# Edits to a minibinder against an MTH865-like protein

The target was an MTH865-like protein from Euryarchaeota.

Target sequence: MGMRDELFSKWIEAMKEVKFPVSSVDEVYAGLPKGAESNISVGGLVVCNTGDLFGRFIKPTDFPIESAQALANLILDRAGL

Starting binder: SEEEAEVRRLKAEIRAALDRNDGETAIAIAQRLKRMAEEQGDPEGVDAAEFVIRMLRRLLITQRREQNQ

The two are predicted to dock like this:
């Protein structure tokens, strides 16, 4: 599995308890184990914090967002990943 | 604009590098995006690029650990 595919997979796993569609970043945080402080990990290493990620790459005008895949694709596109 | 097209091209190159497991190239390109943001006086862009560089360095560490089992 390539580095990009593994990151995407861990992203989807991290958001599996989020109830889509979401109307705000706070609704995403509500489904995460530590809210905005929740981490995404690859290979046992924390690669980013979700609050830091969403704060940089998601705008209020992006909502509603229909699925974890749509959210991941939006963020990865903006980050260049 | 010319700068917007260059940014899109560099992002596509990062994705291609990651798809071929070339984290070192991905980091080098992200560093170029940071320098472009600095030249444009874009502090938000600098911060975003620095964040991406940190993520990529961590991904590279995980890849190297998998290779060195």
């Amino acid at each position: 599995m390539g580095m990009r595919d593994e990151l995407f997979s861990k992203w989807i796993e991290a958001m599996k308890e989020v109830k889509f569609p979401v109307s705000s970043v706070d609704e995403v945080y509500a489904g995460l184990p530590k809210g905005a402080e929740s981490n995404i990990s690859v290979g046992g290493l924390v690669v980013c914090n979700t609050g830091d990620l969403f704060g940089r790459f998601i705008k209020p005008t992006d909502f509603p967002i229909e699925s974890a895949q749509a959210l991941a694709n939006l963020i990865l596109d903006r980050a260049g990943l | 604009s010319e700068e917007e097209a260059e940014v899109r091209r560099l992002k596509a190159e990062i994705r291609a590098a990651l798809d071929r497991n070339d984290g070192e190239t991905a980091i080098a390109i992200a560093q170029r995006l940071k320098r472009m943001a600095e030249e444009q006086g874009d502090p938000e862009g600098v911060d975003a690029a620095e964040f991406v560089i940190r993520m990529l360095r961590r991904l590279l560490i995980t890849q190297r650990r998998e290779q060195n089992q």

All structures, and all judgments of how an edit affected binding, came from computation rather than measurement.

## 1. L18F

L18F, in the binder's first helix, was predicted to impair binding relative to the starting design, which served as the reference. Leu18 had rested against target Met3 and Arg4, and phenylalanine also reached Leu81. Although binder Arg15 gained a salt bridge to target Asp77, the rigid ring may have fitted this site poorly.

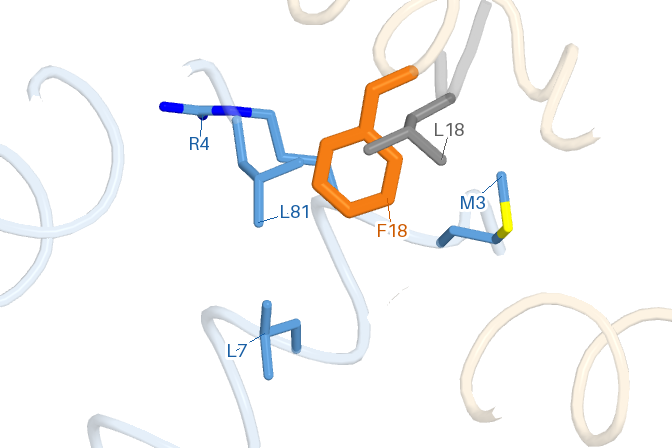
L18F beside target Met3, Arg4, Leu7 and Leu81, with the old side chain in gray, the new one in orange and target residues in blue. Each close-up shows one of several predicted models, with close polar atoms joined by dashes; a bond that most other predictions lack is treated as absent in the text.

## 2. D47V

For D47V, in the third helix, the predicted effect was negative. Asp47 had formed a salt bridge with target Arg56. Valine still touched that arginine but could not pair with its charge, which probably explains the loss.

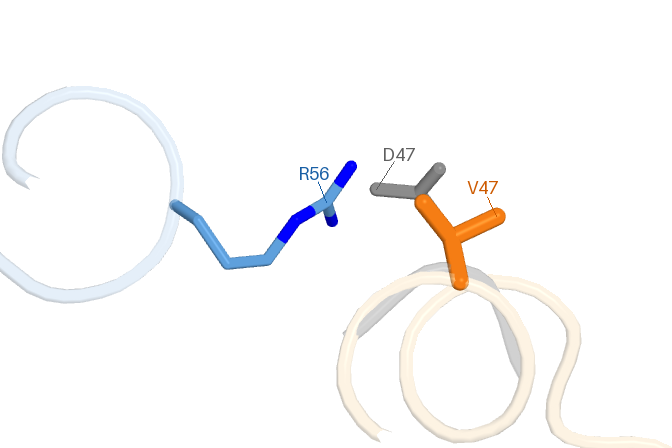
D47V with target Arg56.

## 3. A48W

A48W, at the next position, was predicted to impair binding. Alanine had sat against target Phe57, while tryptophan also met Ala79 and hydrogen-bonded to its backbone. However, binder Lys11, Val52 and Met55 lost contacts with the target's C-terminal residues, suggesting that the bulky indole displaced its neighbors.

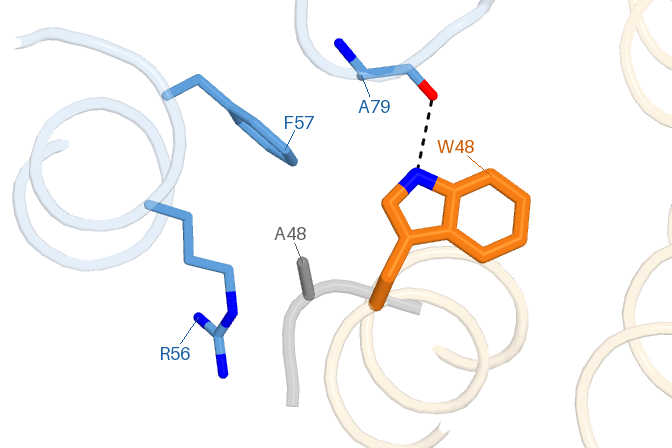
A48W with target Arg56, Phe57 and Ala79.

## 4. R58L

The third-helix edit R58L left predicted binding essentially unchanged, and the reference was retained. Leucine kept the arginine's packing against target Leu45 and Val47 but lost its hydrogen bond to the Val47 backbone. That bond appeared dispensable.

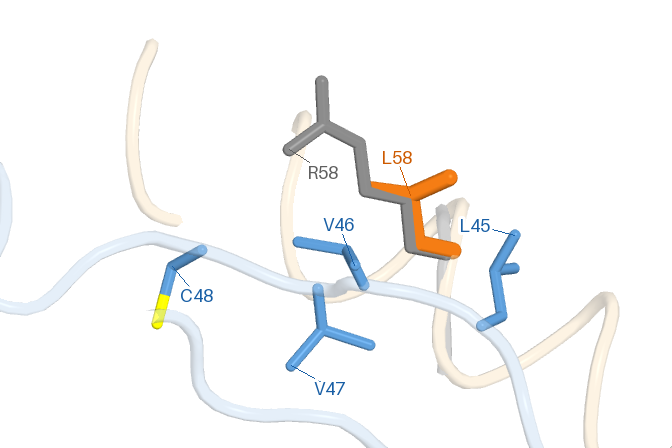
R58L with target Leu45, Val46, Val47 and Cys48.

## 5. R58Y

The predicted effect of R58Y was neutral. Tyrosine likewise lay against target Leu45 and Val47 without the backbone bond. This strand surface seemed to accept an aromatic ring as readily as an aliphatic chain.

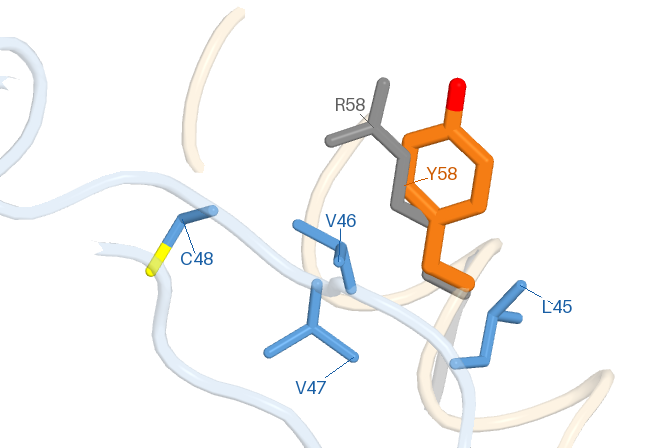
R58Y with target Leu45, Val46, Val47 and Cys48.

## 6. L18E

With L18E, the predicted effect was negative. Glutamate retained the contact with target Met3, added a backbone hydrogen bond to it, and touched Leu81 instead of Arg4. Placing a carboxylate between hydrophobic side chains plausibly cost more than the bond returned.

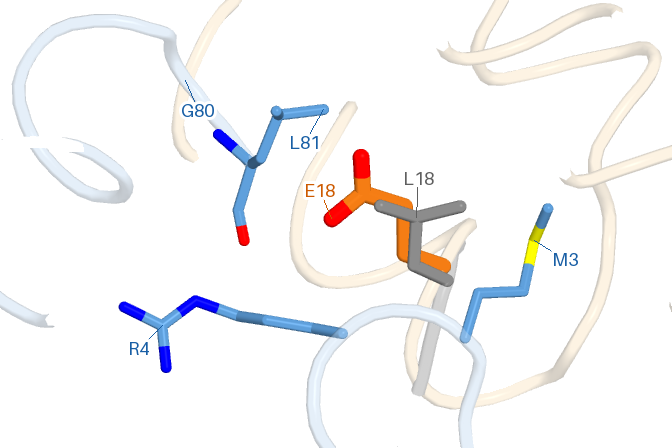
L18E with target Met3, Arg4, Gly80 and Leu81.

## 7. Q63Y

Q63Y, late in the third helix, was predicted to improve binding, and this candidate became the reference. Both glutamine and tyrosine contacted target Met3, but binder Leu59 and Leu60 now joined in. Methionine packs well against aromatic rings, so the gain may reflect a more complete hydrophobic enclosure of Met3.

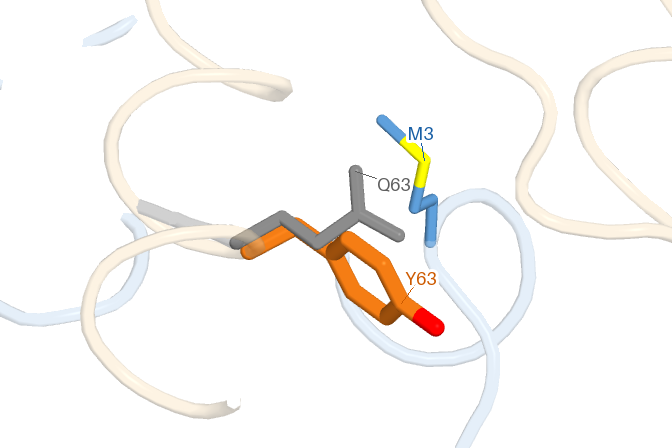
Q63Y with target Met3.

## 8. L18V

Compared with the new reference, L18V had little predicted effect and was not adopted. Valine contacted target Arg4 where leucine had contacted Met3, and binder Asp19 gained a salt bridge to Arg4. A smaller aliphatic residue thus seemed tolerable, perhaps helped by that charge pair.

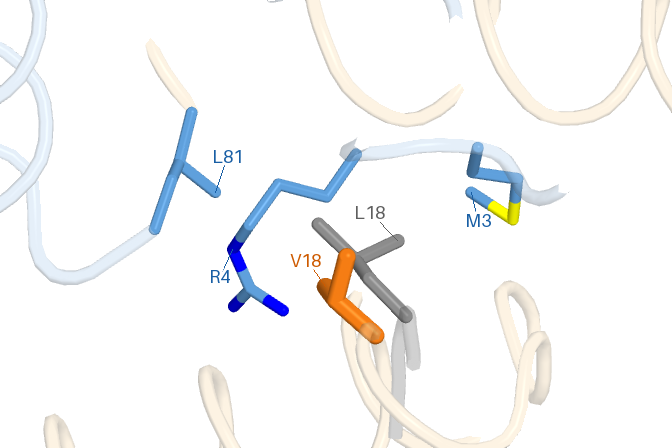
L18V with target Met3, Arg4 and Leu81.

## 9. R58Q

R58Q was predicted neither to improve nor to impair binding, so the reference stood. Glutamine stayed against target Val47, gave up Leu45 and hydrogen-bonded to the Val46 backbone. Position 58 appeared indifferent to whether its side chain was charged, polar or hydrophobic.

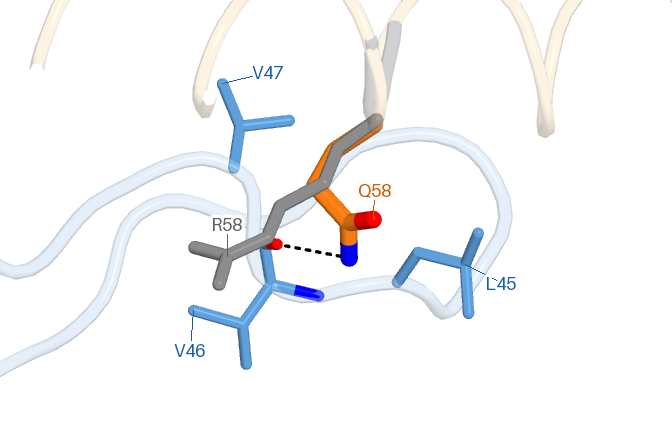
R58Q with target Leu45, Val46 and Val47.

## 10. L18N and L60I

Together, L18N and L60I were predicted to impair binding severely. Asparagine at position 18 still touched target Met3, but isoleucine at position 60, in the third helix, lost the leucine's contact with it, as did the binder's loop residue Asn21. Poorer hydrophobic cover for Met3 was a plausible cause, though neither edit was tested alone.

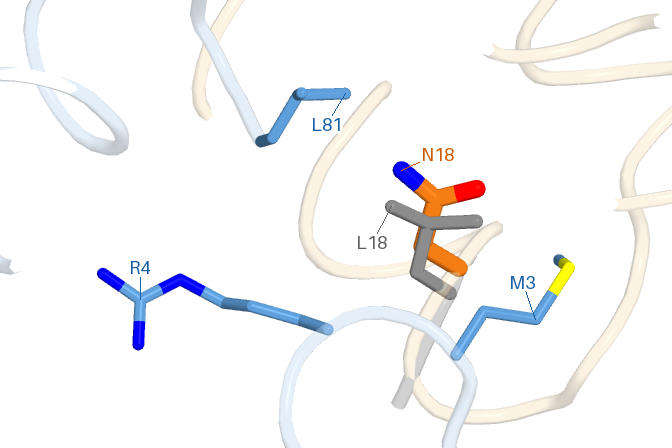
L18N with target Met3, Arg4 and Leu81.

## 11. K11R

The predicted effect of K11R, in the first helix, was positive, and the edit was carried forward. Arginine stayed against target Gly80 but lacked the lysine's hydrogen bond to the Arg78 backbone. Binder Met55 meanwhile exchanged target Leu81 for Leu7. These changes offered no clear explanation for the gain.

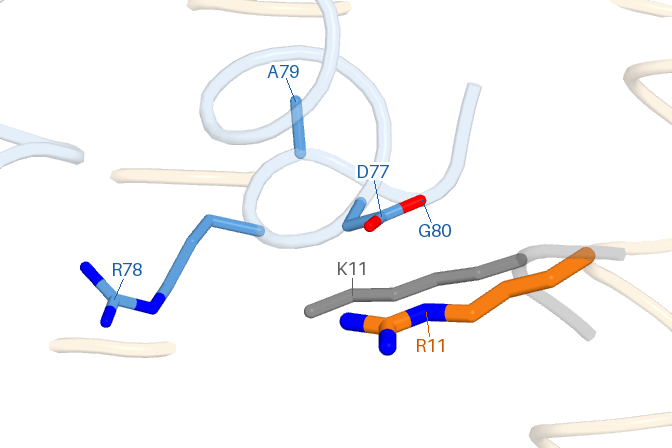
K11R with target Asp77, Arg78, Ala79 and Gly80.

## 12. T62V and E66R

T62V and E66R, both near the end of the third helix, were jointly predicted to improve binding, and both entered the reference. Threonine had touched target Val42 and Gly43, whereas valine met the hydrophobic pair Val42 and Leu45. Arg66 replaced a like-charge encounter with target Glu6 by a salt bridge, and binder Tyr63 gained a hydrogen bond to the same glutamate. Both edits made chemical sense, but their contributions could not be separated.

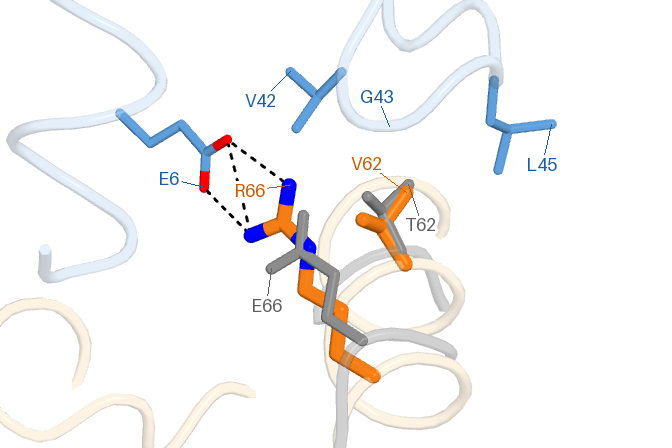
T62V and E66R with target Glu6, Val42, Gly43 and Leu45.

## 13. R15L and F51M

For R15L with F51M, the predicted effect was strongly negative. In the first helix, Leu15 kept the contacts with target Arg4 and Leu81 while removing a positive charge near Arg4. In the third, Met51 retained target Leu53, Arg56 and Phe57 but lost Cys48 and Asp52. A flexible methionine may have filled this broad site less well than phenylalanine, although either edit could have been responsible.

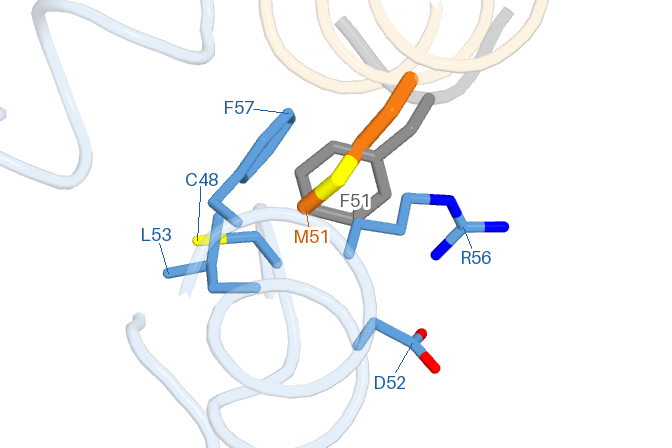
F51M with target Cys48, Asp52, Leu53, Arg56 and Phe57.

## 14. R54L

Predicted binding stayed about level with R54L, in the third helix, and the edit was not kept. Arg54 had lain near the like charge of target Arg56, while leucine made no consistent contact with the target. Any repulsion between the arginines was probably minor.

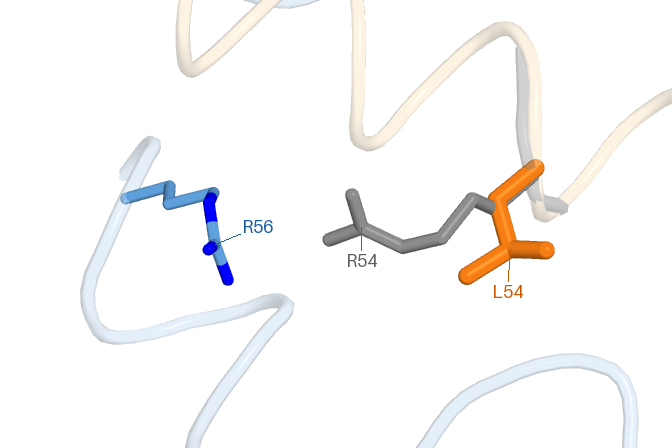
R54L with target Arg56.

## 15. R54Y

R54Y had a neutral predicted effect, leaving the reference in place. Tyrosine also removed the charge near target Arg56, but only grazed Val47. Position 54 seemed too peripheral for a ring to add useful packing.

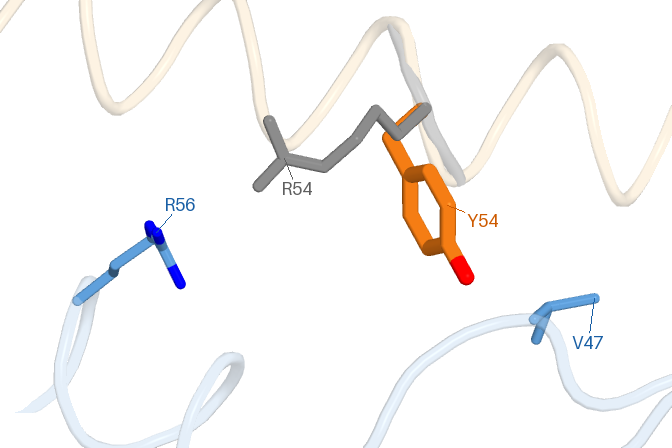
R54Y with target Val47 and Arg56.

## 16. V52L

V52L, in the third helix, was predicted to impair binding. Valine had lightly brushed target Phe57, Ala79 and Leu81, whereas leucine pressed against Gly80 and Leu81. Binder Arg11, Leu18 and Phe51 lost contacts with target Gly80, Arg4 and Cys48, respectively, so leucine's shape may have disturbed the surrounding fit.

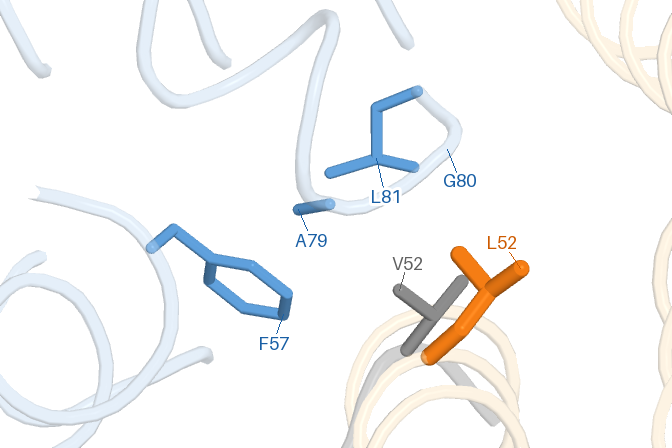
V52L with target Phe57, Ala79, Gly80 and Leu81.

## 17. L60I and R66E

The combination of L60I and R66E had a negative predicted effect. Position 60 remained at the fringe of target Met3 with either side chain. Restoring glutamate at position 66 removed the salt bridge to target Glu6, and binder Tyr63 lost its hydrogen bond there too. The charge reversal was the likelier cause, but it was not isolated.

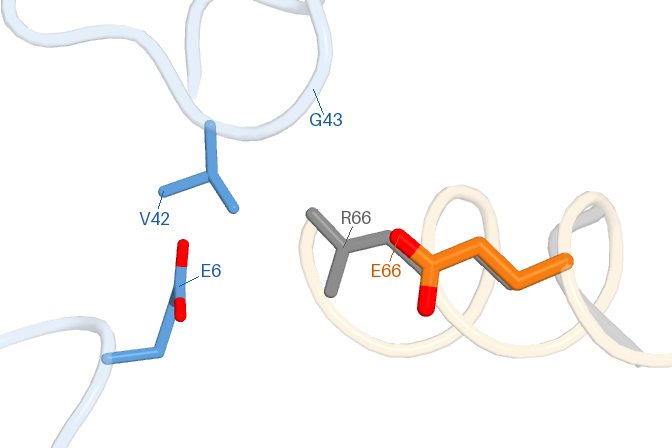
R66E with target Glu6, Val42 and Gly43.

## 18. M55W

M55W, midway along the third helix, was predicted to impair binding markedly. Methionine had nestled among target Leu7, Trp11, Val47 and Cys48. Tryptophan lost Trp11 and reached Leu53 and Leu81, while binder Leu59 came away from target Met3 and Leu7. The indole was probably too large and rigid for this pocket.

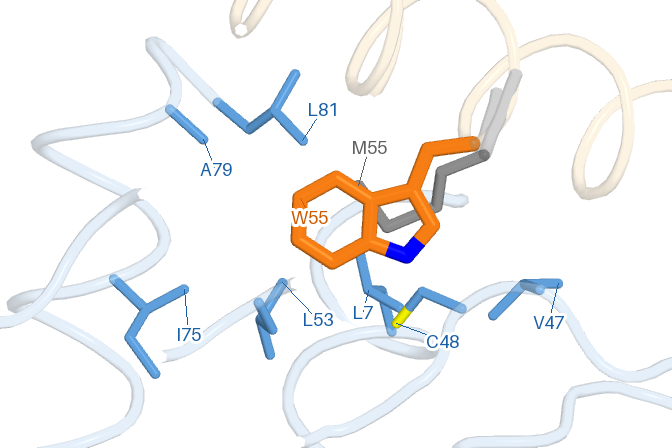
M55W with target Leu7, Val47, Cys48, Leu53, Ile75, Ala79 and Leu81.

## 19. V52I

V52I made little difference to predicted binding and was not adopted. Isoleucine packed more fully against target Phe57, Ala79 and Leu81, which valine had only skimmed, and other contacts held. Unlike leucine, it shares valine's beta-branching, which may explain why it was accommodated.

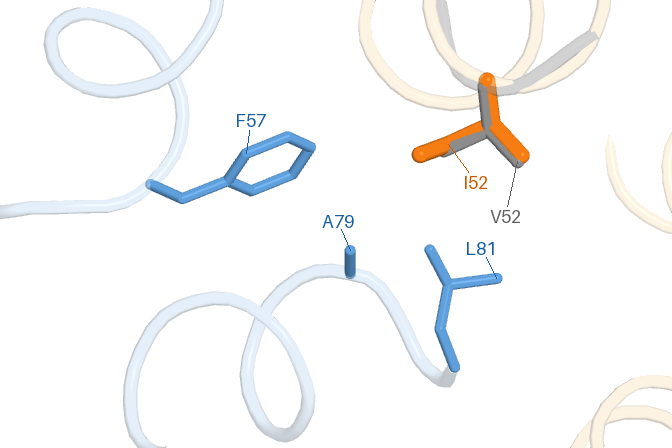
V52I with target Phe57, Ala79 and Leu81.

## The final design

The best design was candidate 12, carrying K11R, T62V, Q63Y and E66R. It was predicted to bind far better than the starting design, with a confidently modelled interface.

Final binder: SEEEAEVRRLRAEIRAALDRNDGETAIAIAQRLKRMAEEQGDPEGVDAAEFVIRMLRRLLIVYRRRQNQ

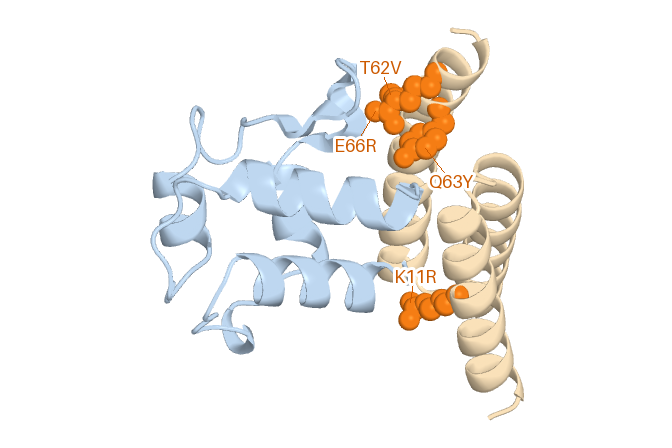
The final complex, with the target in pale blue, the binder in pale orange and side chains that differ from the start as orange spheres.

## What the target wants from a binder

The predictions favored a hydrophobic face on the binder's third helix. At its center, Phe51 spanned the target surface from Cys48 to Phe57, and a flexible Met55 occupied the pocket by target Leu7 and Trp11. Binder Leu18, Leu59 and an aromatic Tyr63 surrounded target Met3, while Val62 met target Val42 and Leu45.

Around this core, they favored complementary charges: an acid at binder position 47 for target Arg56 and, on evidence from paired edits, arginine at position 66 for target Glu6. Arginine was also preferred to lysine at position 11, for unclear reasons.

Binder position 18 suited leucine or valine, position 48 a small residue, and position 52 valine or isoleucine, while positions 54 and 58 tolerated every substitution tried. The predictions argued against tryptophan at 48 or 55, leucine at 52, and an aromatic or acidic residue at 18, even where these made new contacts.